The target was a bacterial plasmid stabilization system protein.

Target sequence: MQLELSRYIEGDLDDIADYIAQDNPIRAVTFIQDIRTKFFDIQHHPLIYQLRPDIGEDARMATHGSYAILFRIMGEIIRIERVIYGSRDLSGIFKPSKWCAPEQT

Starting nanobody, numbered sequentially along the chain: EVQLVESGGGLVQAGGSLRLFCAASGFTLRYYVMAWLRQAPGKRREWVALIITRRYRAYADSVKDRFTISRDNAKNTVSLQMNSLKPEDTAIYFCARNFGRDNLLWGQGTQVTVSS

Computed backbone of the complex, before any changes:
Amino acid sequence: MQLELSRYIEGDLDDIADYIAQDNPIRAVTFIQDIRTKFFDIQHHPLIYQLRPDIGEDARMATHGSYAILFRIMGEIIRIERVIYGSRDLSGIFKPSKWCAPEQT
Amino acid sequence: EVQLVESGGGLVQAGGSLRLFCAASGFTLRYYVMAWLRQAPGKRREWVALIITRRYRAYADSVKDRFTISRDNAKNTVSLQMNSLKPEDTAIYFCARNFGRDNLLWGQGTQVTVSS
């Protein structure tokens, strides 16, 4: 299967790196490296990760530390959609109405 | 075959500029944290610059505000713009993948020599 990153992934990783780097810049580097390594683990074994229908249709979730890595299987593509802090409200991230809504930044 | 090849080094006067390039083959650069390291004669290899995401970059204090790391995903290259060069910047410069890990991958390096 091919690995694909959504347009949001680089911004999500920027936010995580900024947060960690306030205390420890080297840890921000290694933490981001670990998240990127997790993307390859997901690519190779996508079906071992739980379905999360509460987040959205076909949504699956992996974790790294307190962060959720949200992805879908789309035919021959593993699409990583978001990397976000796990205590946030995850409802509707993959819903079609959310897809068409104005971007919230 | 996975490979990193550095280029763009040379001799330059103090205060001058150079731009280094790193070409990656056998893997997609976009999915990795990339780094520039350097090794001066008789010294340990030290990190110089990191590119973690498109916007997040980190620099060693000794090069901060003088060096800029960039990534070109379309060309599968990383570059290092070095401005206001000093004699203490004289070193072999290496492009690296897997910085901070046991399986660090780096190229043969490119020599940068800064004369006074």
């Amino acid at each position: 299967m091919q690995l694909e990153l959504s347009r949001y992934i680089e911004g999500d990783l920027d936010d995580i790196a900024d947060y960690i780097a306030q205390d420890n810049p080297i840890r921000a580097v290694t933490f981001i490296q670990d998240i990127r390594t997790k993307f390859f683990d997901i690519q190779h074994h996508p079906l071992i990760y739980q379905l999360r229908p509460d987040i959205g249709e076909d949504a699956r979730m992996a974790t790294h530390g307190s962060y959720a890595i949200l992805f879908r299987i789309m035919g021959e593509i593993i699409r990583i959609e978001r990397v976000i802090y796990g205590s946030r409200d995850l409802s509707g991230i993959f819903k079609p109405s959310k897809w068409c809504a104005p971007e919230q930044t | 075959e996975v490979q990193l090849v550095e280029s763009g080094g040379g001799l330059v006067q103090a205060g001058g500029s150079l731009r280094l390039f790193c070409a990656a083959s056998g893997f997609t650069l976009r999915y990795y944290v990339m780094a520039w390291l350097r090794q001066a004669p008789g010294k340990r290899r030290e990190w110089v610059a990191l590119i973690i995401t498109r916007r997040y970059r980190a620099y060693a204090d000794s090069v901060k505000d003088r060096f800029t790391i960039s990534r070109d995903n379309a060309k599968n290259t990383v570059s290092l713009q070095m401005n206001s060069l000093k004699p203490e910047d004289t070193a072999i410069y290496f492009c690296a993948r897997n910085f901070g890990r046991d399986n660090l991958l780096w190229g043969q390096g490119t020599q940068v020599t800064v004369s006074s």

Every structure and binding outcome described here was predicted by computation, not measured.

The first design changed the binder at Tyr32→His in CDR1 and at Gly100→Phe and Asp102→Pro in CDR3. The starting nanobody had no reliable placement on the target, so the old residues' contacts were unknown. Predicted affinity was maintained. The variant could not be placed either, and the starting sequence remained the current lead.

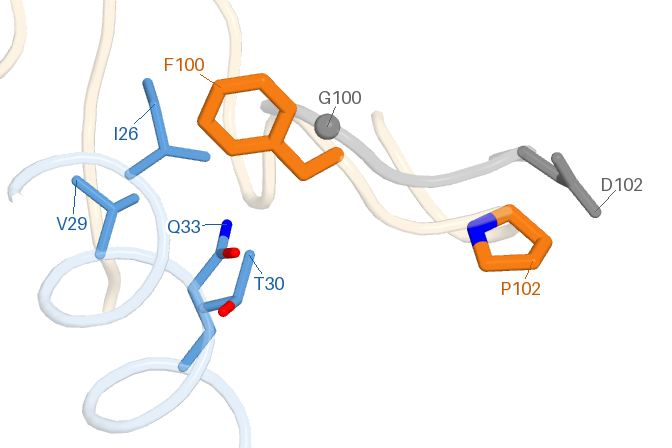
Gly100→Phe and Asp102→Pro near target Ile26, Val29, Thr30 and Gln33, with old side chains gray, new ones orange and target residues blue. These views use one predicted model apiece and draw its polar contacts as dashes; the text counts only contacts that most of the models share.

A single change was made in CDR2: Thr53→His, at a position with no known contacts. The predicted outcome for binding was a decline. The pose stayed uncertain, leaving no structural explanation for the cost of the larger ring.

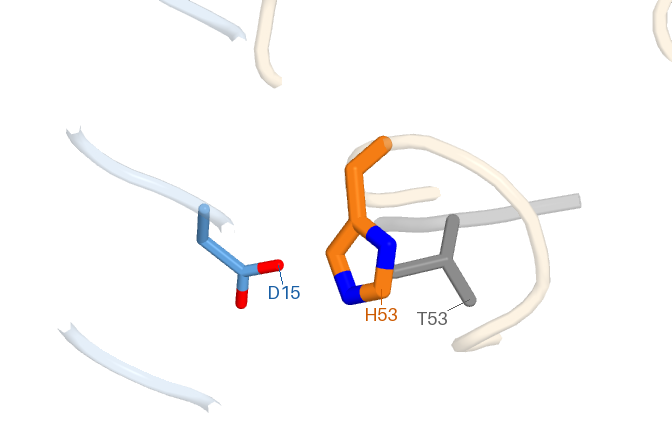
Thr53→His near target Asp15, with the old binder laid onto the new pose.

The next design combined Tyr31→Asn in CDR1 with Gly100→Phe and Arg101→Ser in CDR3, again without old contacts to go on. Computed affinity decreased relative to the current lead. No dependable pose emerged to show which change was responsible.

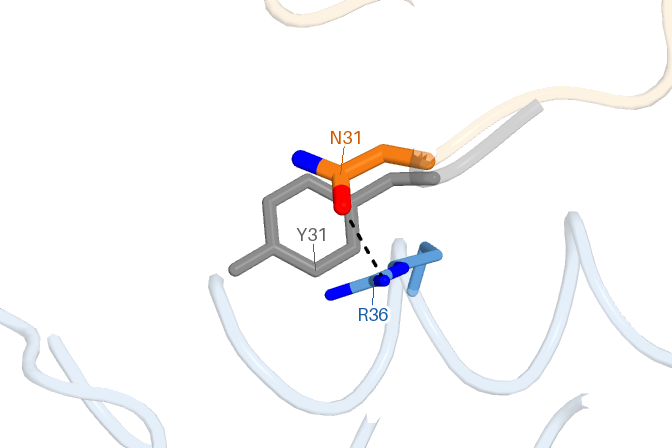
Tyr31→Asn near target Arg36, with the old binder overlaid on the new pose.

Thr53→Asn and Tyr56→Met in CDR2 were tried with Phe99→Tyr in CDR3, still on the unplaced starting nanobody. Following these changes, predicted affinity fell. The binding geometry remained unresolved, and so did the cause.

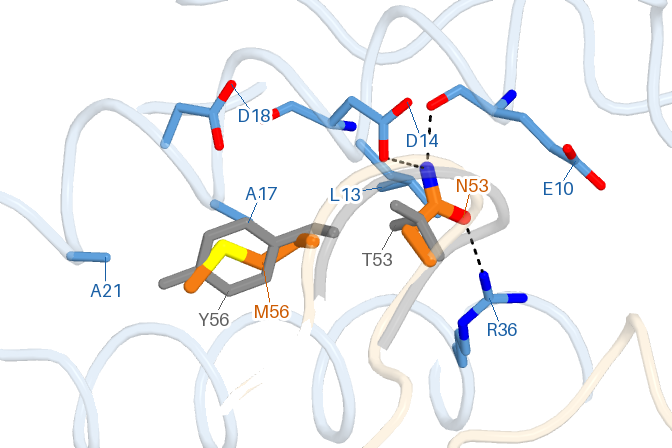
Thr53→Asn and Tyr56→Met among target residues including Leu13, Asp14, Ala17 and Asp18.

Another design replaced three large side chains whose partners were unknown: Tyr56→Thr, Phe99→Val and Arg101→Ser. The modelled outcome was an improvement, and this became the current lead. The binder now had a defined pose. Its Thr56 lay against target Ala17 and hydrogen-bonded to target Asp18, Val99 made a backbone hydrogen bond to target Gln33, and Ser101 had no lasting contact. Smaller residues may have let the loops settle against the target's helices, though no single change could be credited.

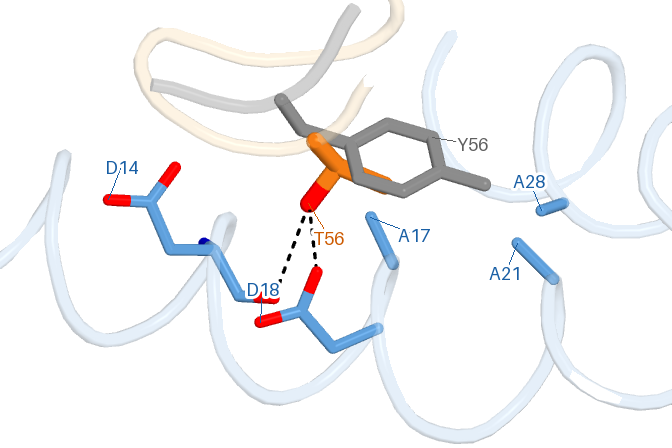
Tyr56→Thr with target Asp14, Ala17, Asp18, Ala21 and Ala28.

Tyr31→Phe, Ile52→Met and Thr56→Arg came next. Binder Tyr31 had only grazed target Leu5, Arg36 and Phe40. In CDR2, Ile52 had nestled against target Ala28, Val29 and Ile32 with a backbone hydrogen bond to Arg36, and Thr56 had engaged target Ala17 and Asp18. Predicted affinity dropped far below that of the current lead, which was kept. The variant lost its defined pose, possibly because long side chains fitted poorly where compact, branched ones had sat.

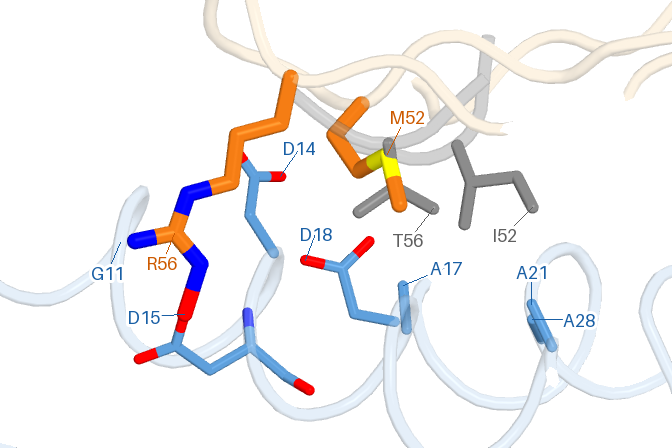
Ile52→Met and Thr56→Arg among target residues including Asp14, Ala17, Asp18 and Ala28.

Gly100→Phe was then tried alone, replacing a CDR3 glycine that just brushed target Thr30. Predicted affinity increased greatly, and the change was carried forward. The ring packed against target Ile26 and Val29, and covering this hydrophobic patch probably outweighed the loss of contacts from binder Trp47 to target Ile26 and binder Leu50 to target Pro25. Earlier combinations containing Phe100 had brought no gain, suggesting that its value depended on the surrounding sequence.

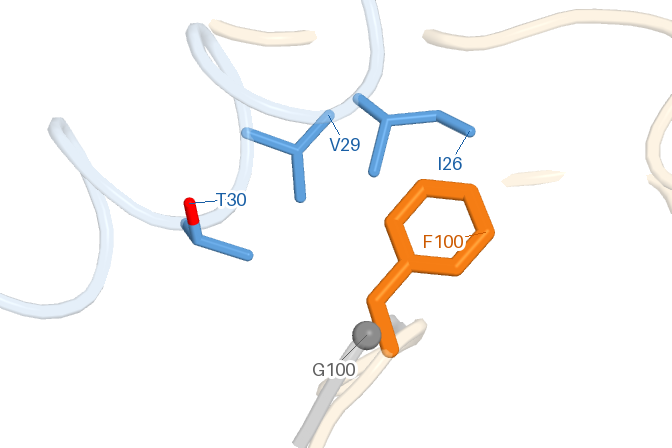
Gly100→Phe with target Ile26, Val29 and Thr30.

A nearby CDR3 change followed: Asn98→Leu, where the asparagine had lightly touched target Gln33. The predicted outcome was a steep decline. The binder could no longer be placed reliably. So faint a contact did not explain the loss, although the asparagine may have supported the loop's shape.

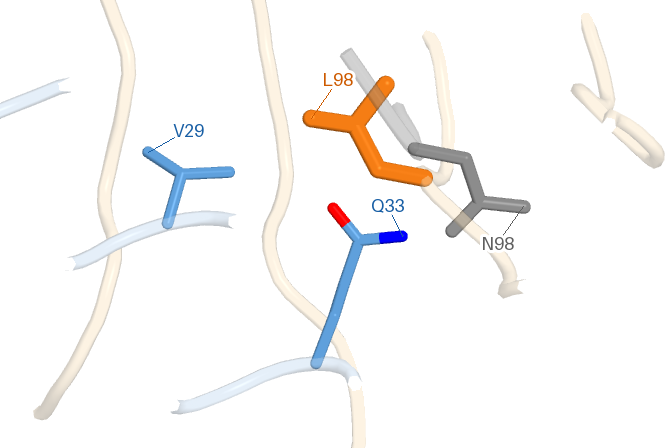
Asn98→Leu with target Val29 and Gln33.

Variant Asn98→Phe replaced the same marginal contact with target Gln33; computed affinity decreased sharply relative to the current lead. Phe98 did rest on target Val29 and Gln33, and binder Trp47 regained target Ile26. However, binder Tyr31 lost its backbone hydrogen bond to target Arg36, Thr56 loosened its hold on target Asp14 and Asp18, and binder Arg71 approached the like-charged target Arg36. Together with the leucine result, this suggested that a hydrophobic residue at 98 disturbed the wider interface.

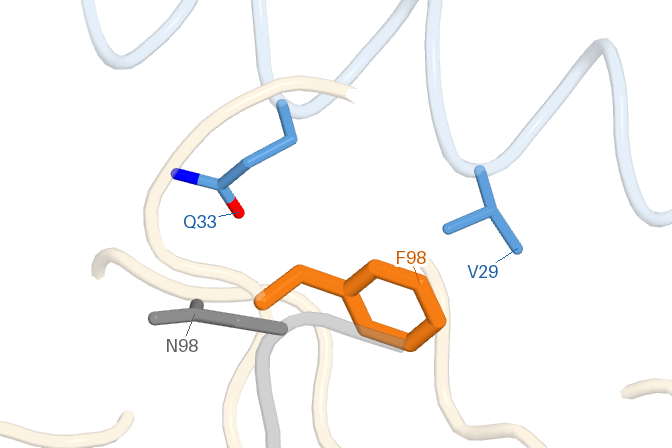
Asn98→Phe with target Val29 and Gln33.

The next design carried Arg30→Tyr in CDR1 and the reversions Val99→Phe and Phe100→Gly. Arg30 had formed a salt bridge with target Glu10, Val99 a backbone hydrogen bond with target Gln33, and Phe100 had covered target Ile26 and Val29. Predicted affinity fell heavily against the current lead. Tyr30 touched and hydrogen-bonded to Glu10, Phe99 kept the backbone bond, and Gly100 merely skimmed target Thr30. Removing the ring at 100 probably accounted for much of the loss, and the missing charge pair may have added to it.

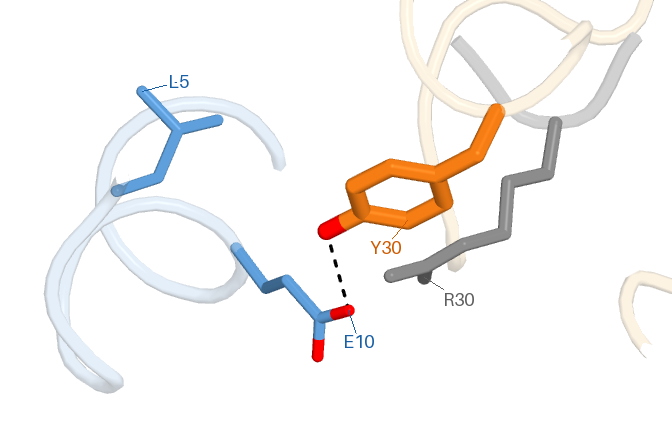
Arg30→Tyr with target Leu5 and Glu10.

Changes were then made at Leu29→Val and Tyr31→Asn in CDR1 and Leu104→Thr in CDR3. Neither leucine had a persistent target contact, while Tyr31 had a backbone hydrogen bond to target Arg36. The predicted outcome was an improvement, making this the current lead. Binder Val29 and Thr104 also lacked stable contacts, Asn31 only brushed Arg36, and binder Asn98 now packed against target Gln33. These small differences did not clearly explain the gain.

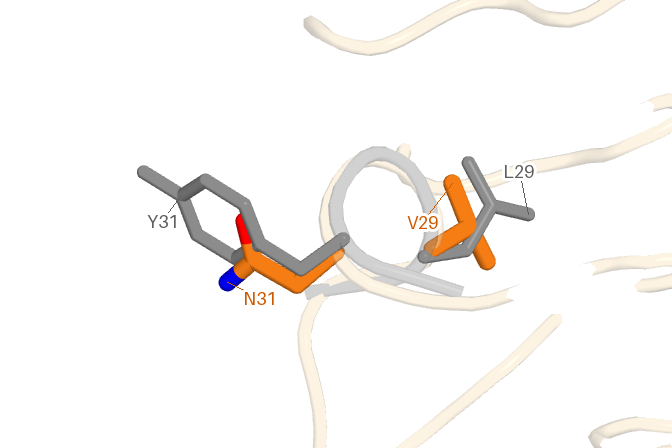
Tyr31→Asn and Leu29→Val, with no target residue close enough to draw.

Another variant combined Arg55→Glu and Thr56→Ser in CDR2 with Phe100→Gly. Arg55 had formed salt bridges with target Asp14, Asp15 and Asp18, Thr56 had contacted target Asp14, Ala17 and Asp18, and Phe100 had occupied the hydrophobic patch. Modelled affinity decreased relative to the current lead. Glu55 retained packing and a backbone hydrogen bond with Asp14 but no salt bridges, Ser56 kept only the hydrogen bond to Asp18, and Gly100 hardly reached the target. Lost packing and an acid placed among acids were both plausible causes.

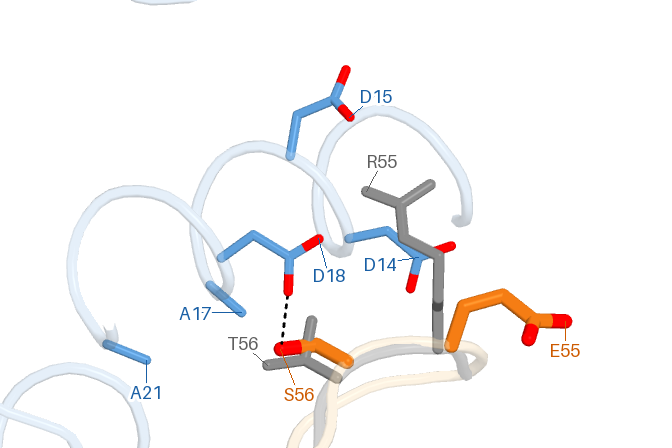
Thr56→Ser and Arg55→Glu with target Asp14, Asp15, Ala17, Asp18 and Ala21.

Phe100→Trp enlarged the ring that lay on target Ile26 and Val29. Predicted affinity was maintained, and the current lead kept its phenylalanine. Tryptophan reached the same residues, so the smaller aromatic ring apparently covered the patch well enough.

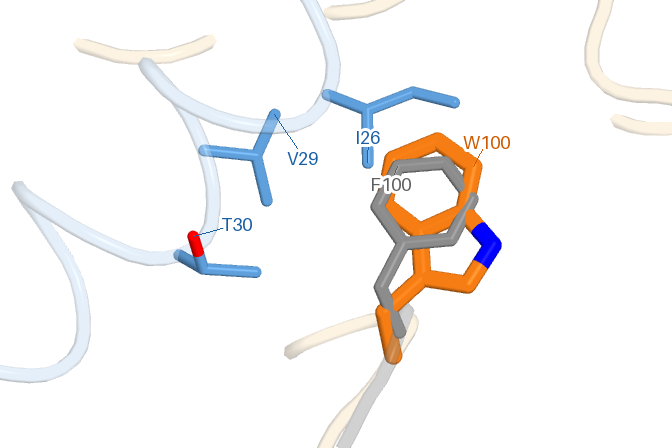
Phe100→Trp with target Ile26, Val29 and Thr30.

The binder was next changed at Asn31→Asp, Asn98→Lys and Phe100→Gly. Asn31 had grazed target Arg36, Asn98 had leaned on target Gln33, and Phe100 on target Ile26 and Val29. The computed outcome was a large decline. Lys98 lay against target Val29, while Asp31 and Gly100 made only glancing contacts. Binder Arg30 lost its salt bridge, Val99 lost its backbone bond, and Val33 traded packing on target Gln33 for a backbone hydrogen bond. The binder seemed to have shifted, consistent with the sensitivity already seen at 98 and 100.

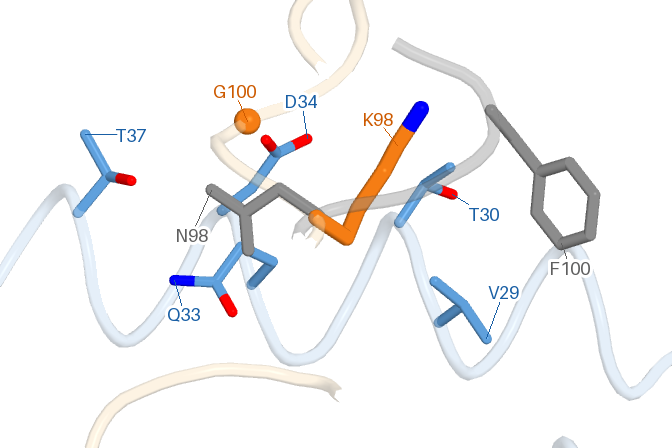
Phe100→Gly and Asn98→Lys near target Val29, Thr30, Gln33, Asp34 and Thr37, with the old binder laid onto the new pose.

A further design introduced Tyr32→Trp and Val33→Asp in CDR1 and Ala58→Arg in CDR2. Tyr32 had scarcely reached target Arg36, Val33 had sat against target Val29 and Gln33, and Ala58 against target Pro25. Predicted affinity roughly matched the current lead, which stayed in place. Asp33 kept the packing and added a hydrogen bond to Gln33, while Arg58 formed a salt bridge with target Asp18 and lay along Ala21 and Pro25. Binder Arg55 lost its salt bridges, however, so gains and losses may have cancelled.

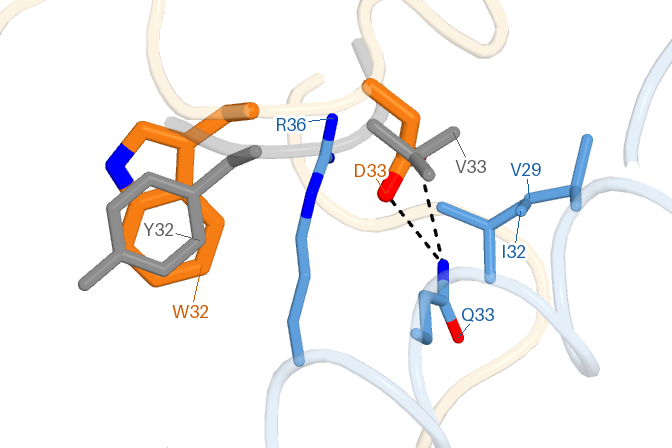
Val33→Asp and Tyr32→Trp with target Val29, Ile32, Gln33 and Arg36.

Thr53→His and Arg54→Asp in CDR2 were combined with Val99→Leu. Thr53 had fitted among target Leu13, Asp14, Ala17 and Ile32, hydrogen-bonding to Asp14. Arg54 had formed salt bridges with target Glu10 and Asp14, and Val99 a backbone bond with target Gln33. Following these changes, predicted affinity decreased greatly. His53 gave up Ala17 and Ile32 and hydrogen-bonded to target Glu10 and Arg36, Asp54 faced Glu10 and Asp14 with a like charge, and Leu99 kept the backbone bond. Repulsion at 54 and a poorer fit at 53 were likely causes, though their effects could not be separated.

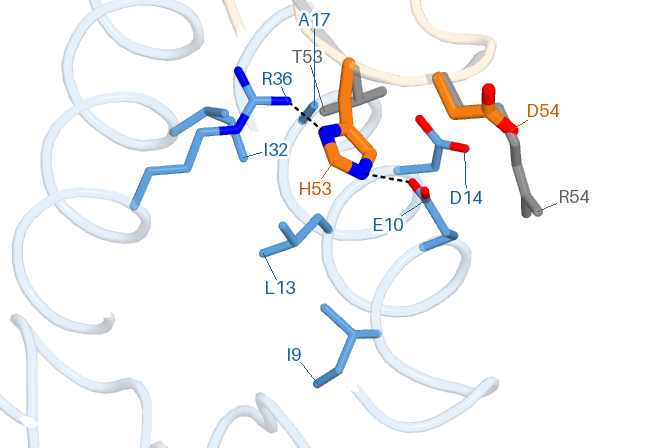
Thr53→His and Arg54→Asp among target residues including Glu10, Leu13, Asp14, Ala17, Ile32 and Arg36.

The best design overall carried Leu29→Val, Tyr31→Asn, Tyr56→Thr, Phe99→Val, Gly100→Phe, Arg101→Ser and Leu104→Thr. It had a confidently modelled interface and was predicted to bind far better than the starting nanobody.

Final sequence: EVQLVESGGGLVQAGGSLRLFCAASGFTVRNYVMAWLRQAPGKRREWVALIITRRTRAYADSVKDRFTISRDNAKNTVSLQMNSLKPEDTAIYFCARNVFSDNTLWGQGTQVTVSS

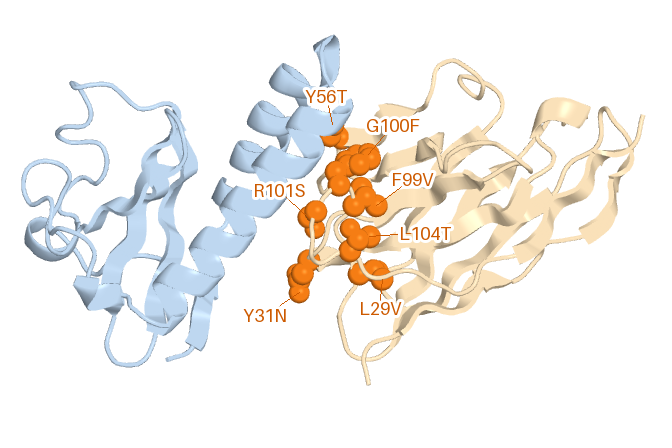
The whole final complex, with the target pale blue, the binder pale orange and side chains that differ from the start as orange spheres.

The predictions favored a binder that met the target's acidic stretch with positive charge and its hydrophobic surface with close packing. Binder Arg30, Arg54 and Arg55 paired with the acidic run of target Glu10, Asp14, Asp15 and Asp18, while compact threonines at 53 and 56 both packed and hydrogen-bonded there. Binder Val33, Trp47, Leu50, Ile52 and Ala58 covered the largely nonpolar face from target Pro25 to Gln33. The clearest single gain came from an aromatic ring at binder position 100 over target Ile26 and Val29, where phenylalanine and tryptophan served about equally. Beside target Gln33, the models preferred asparagine at 98, with Val99 supplying a backbone hydrogen bond.

The predictions disfavored glycine at 100 once the pose was established, and leucine or phenylalanine at 98. On the weaker evidence of combined changes, they also argued against acidic residues at 54 and 55 and long side chains at 52 and 56. Every design that replaced Thr53 was predicted to bind less well.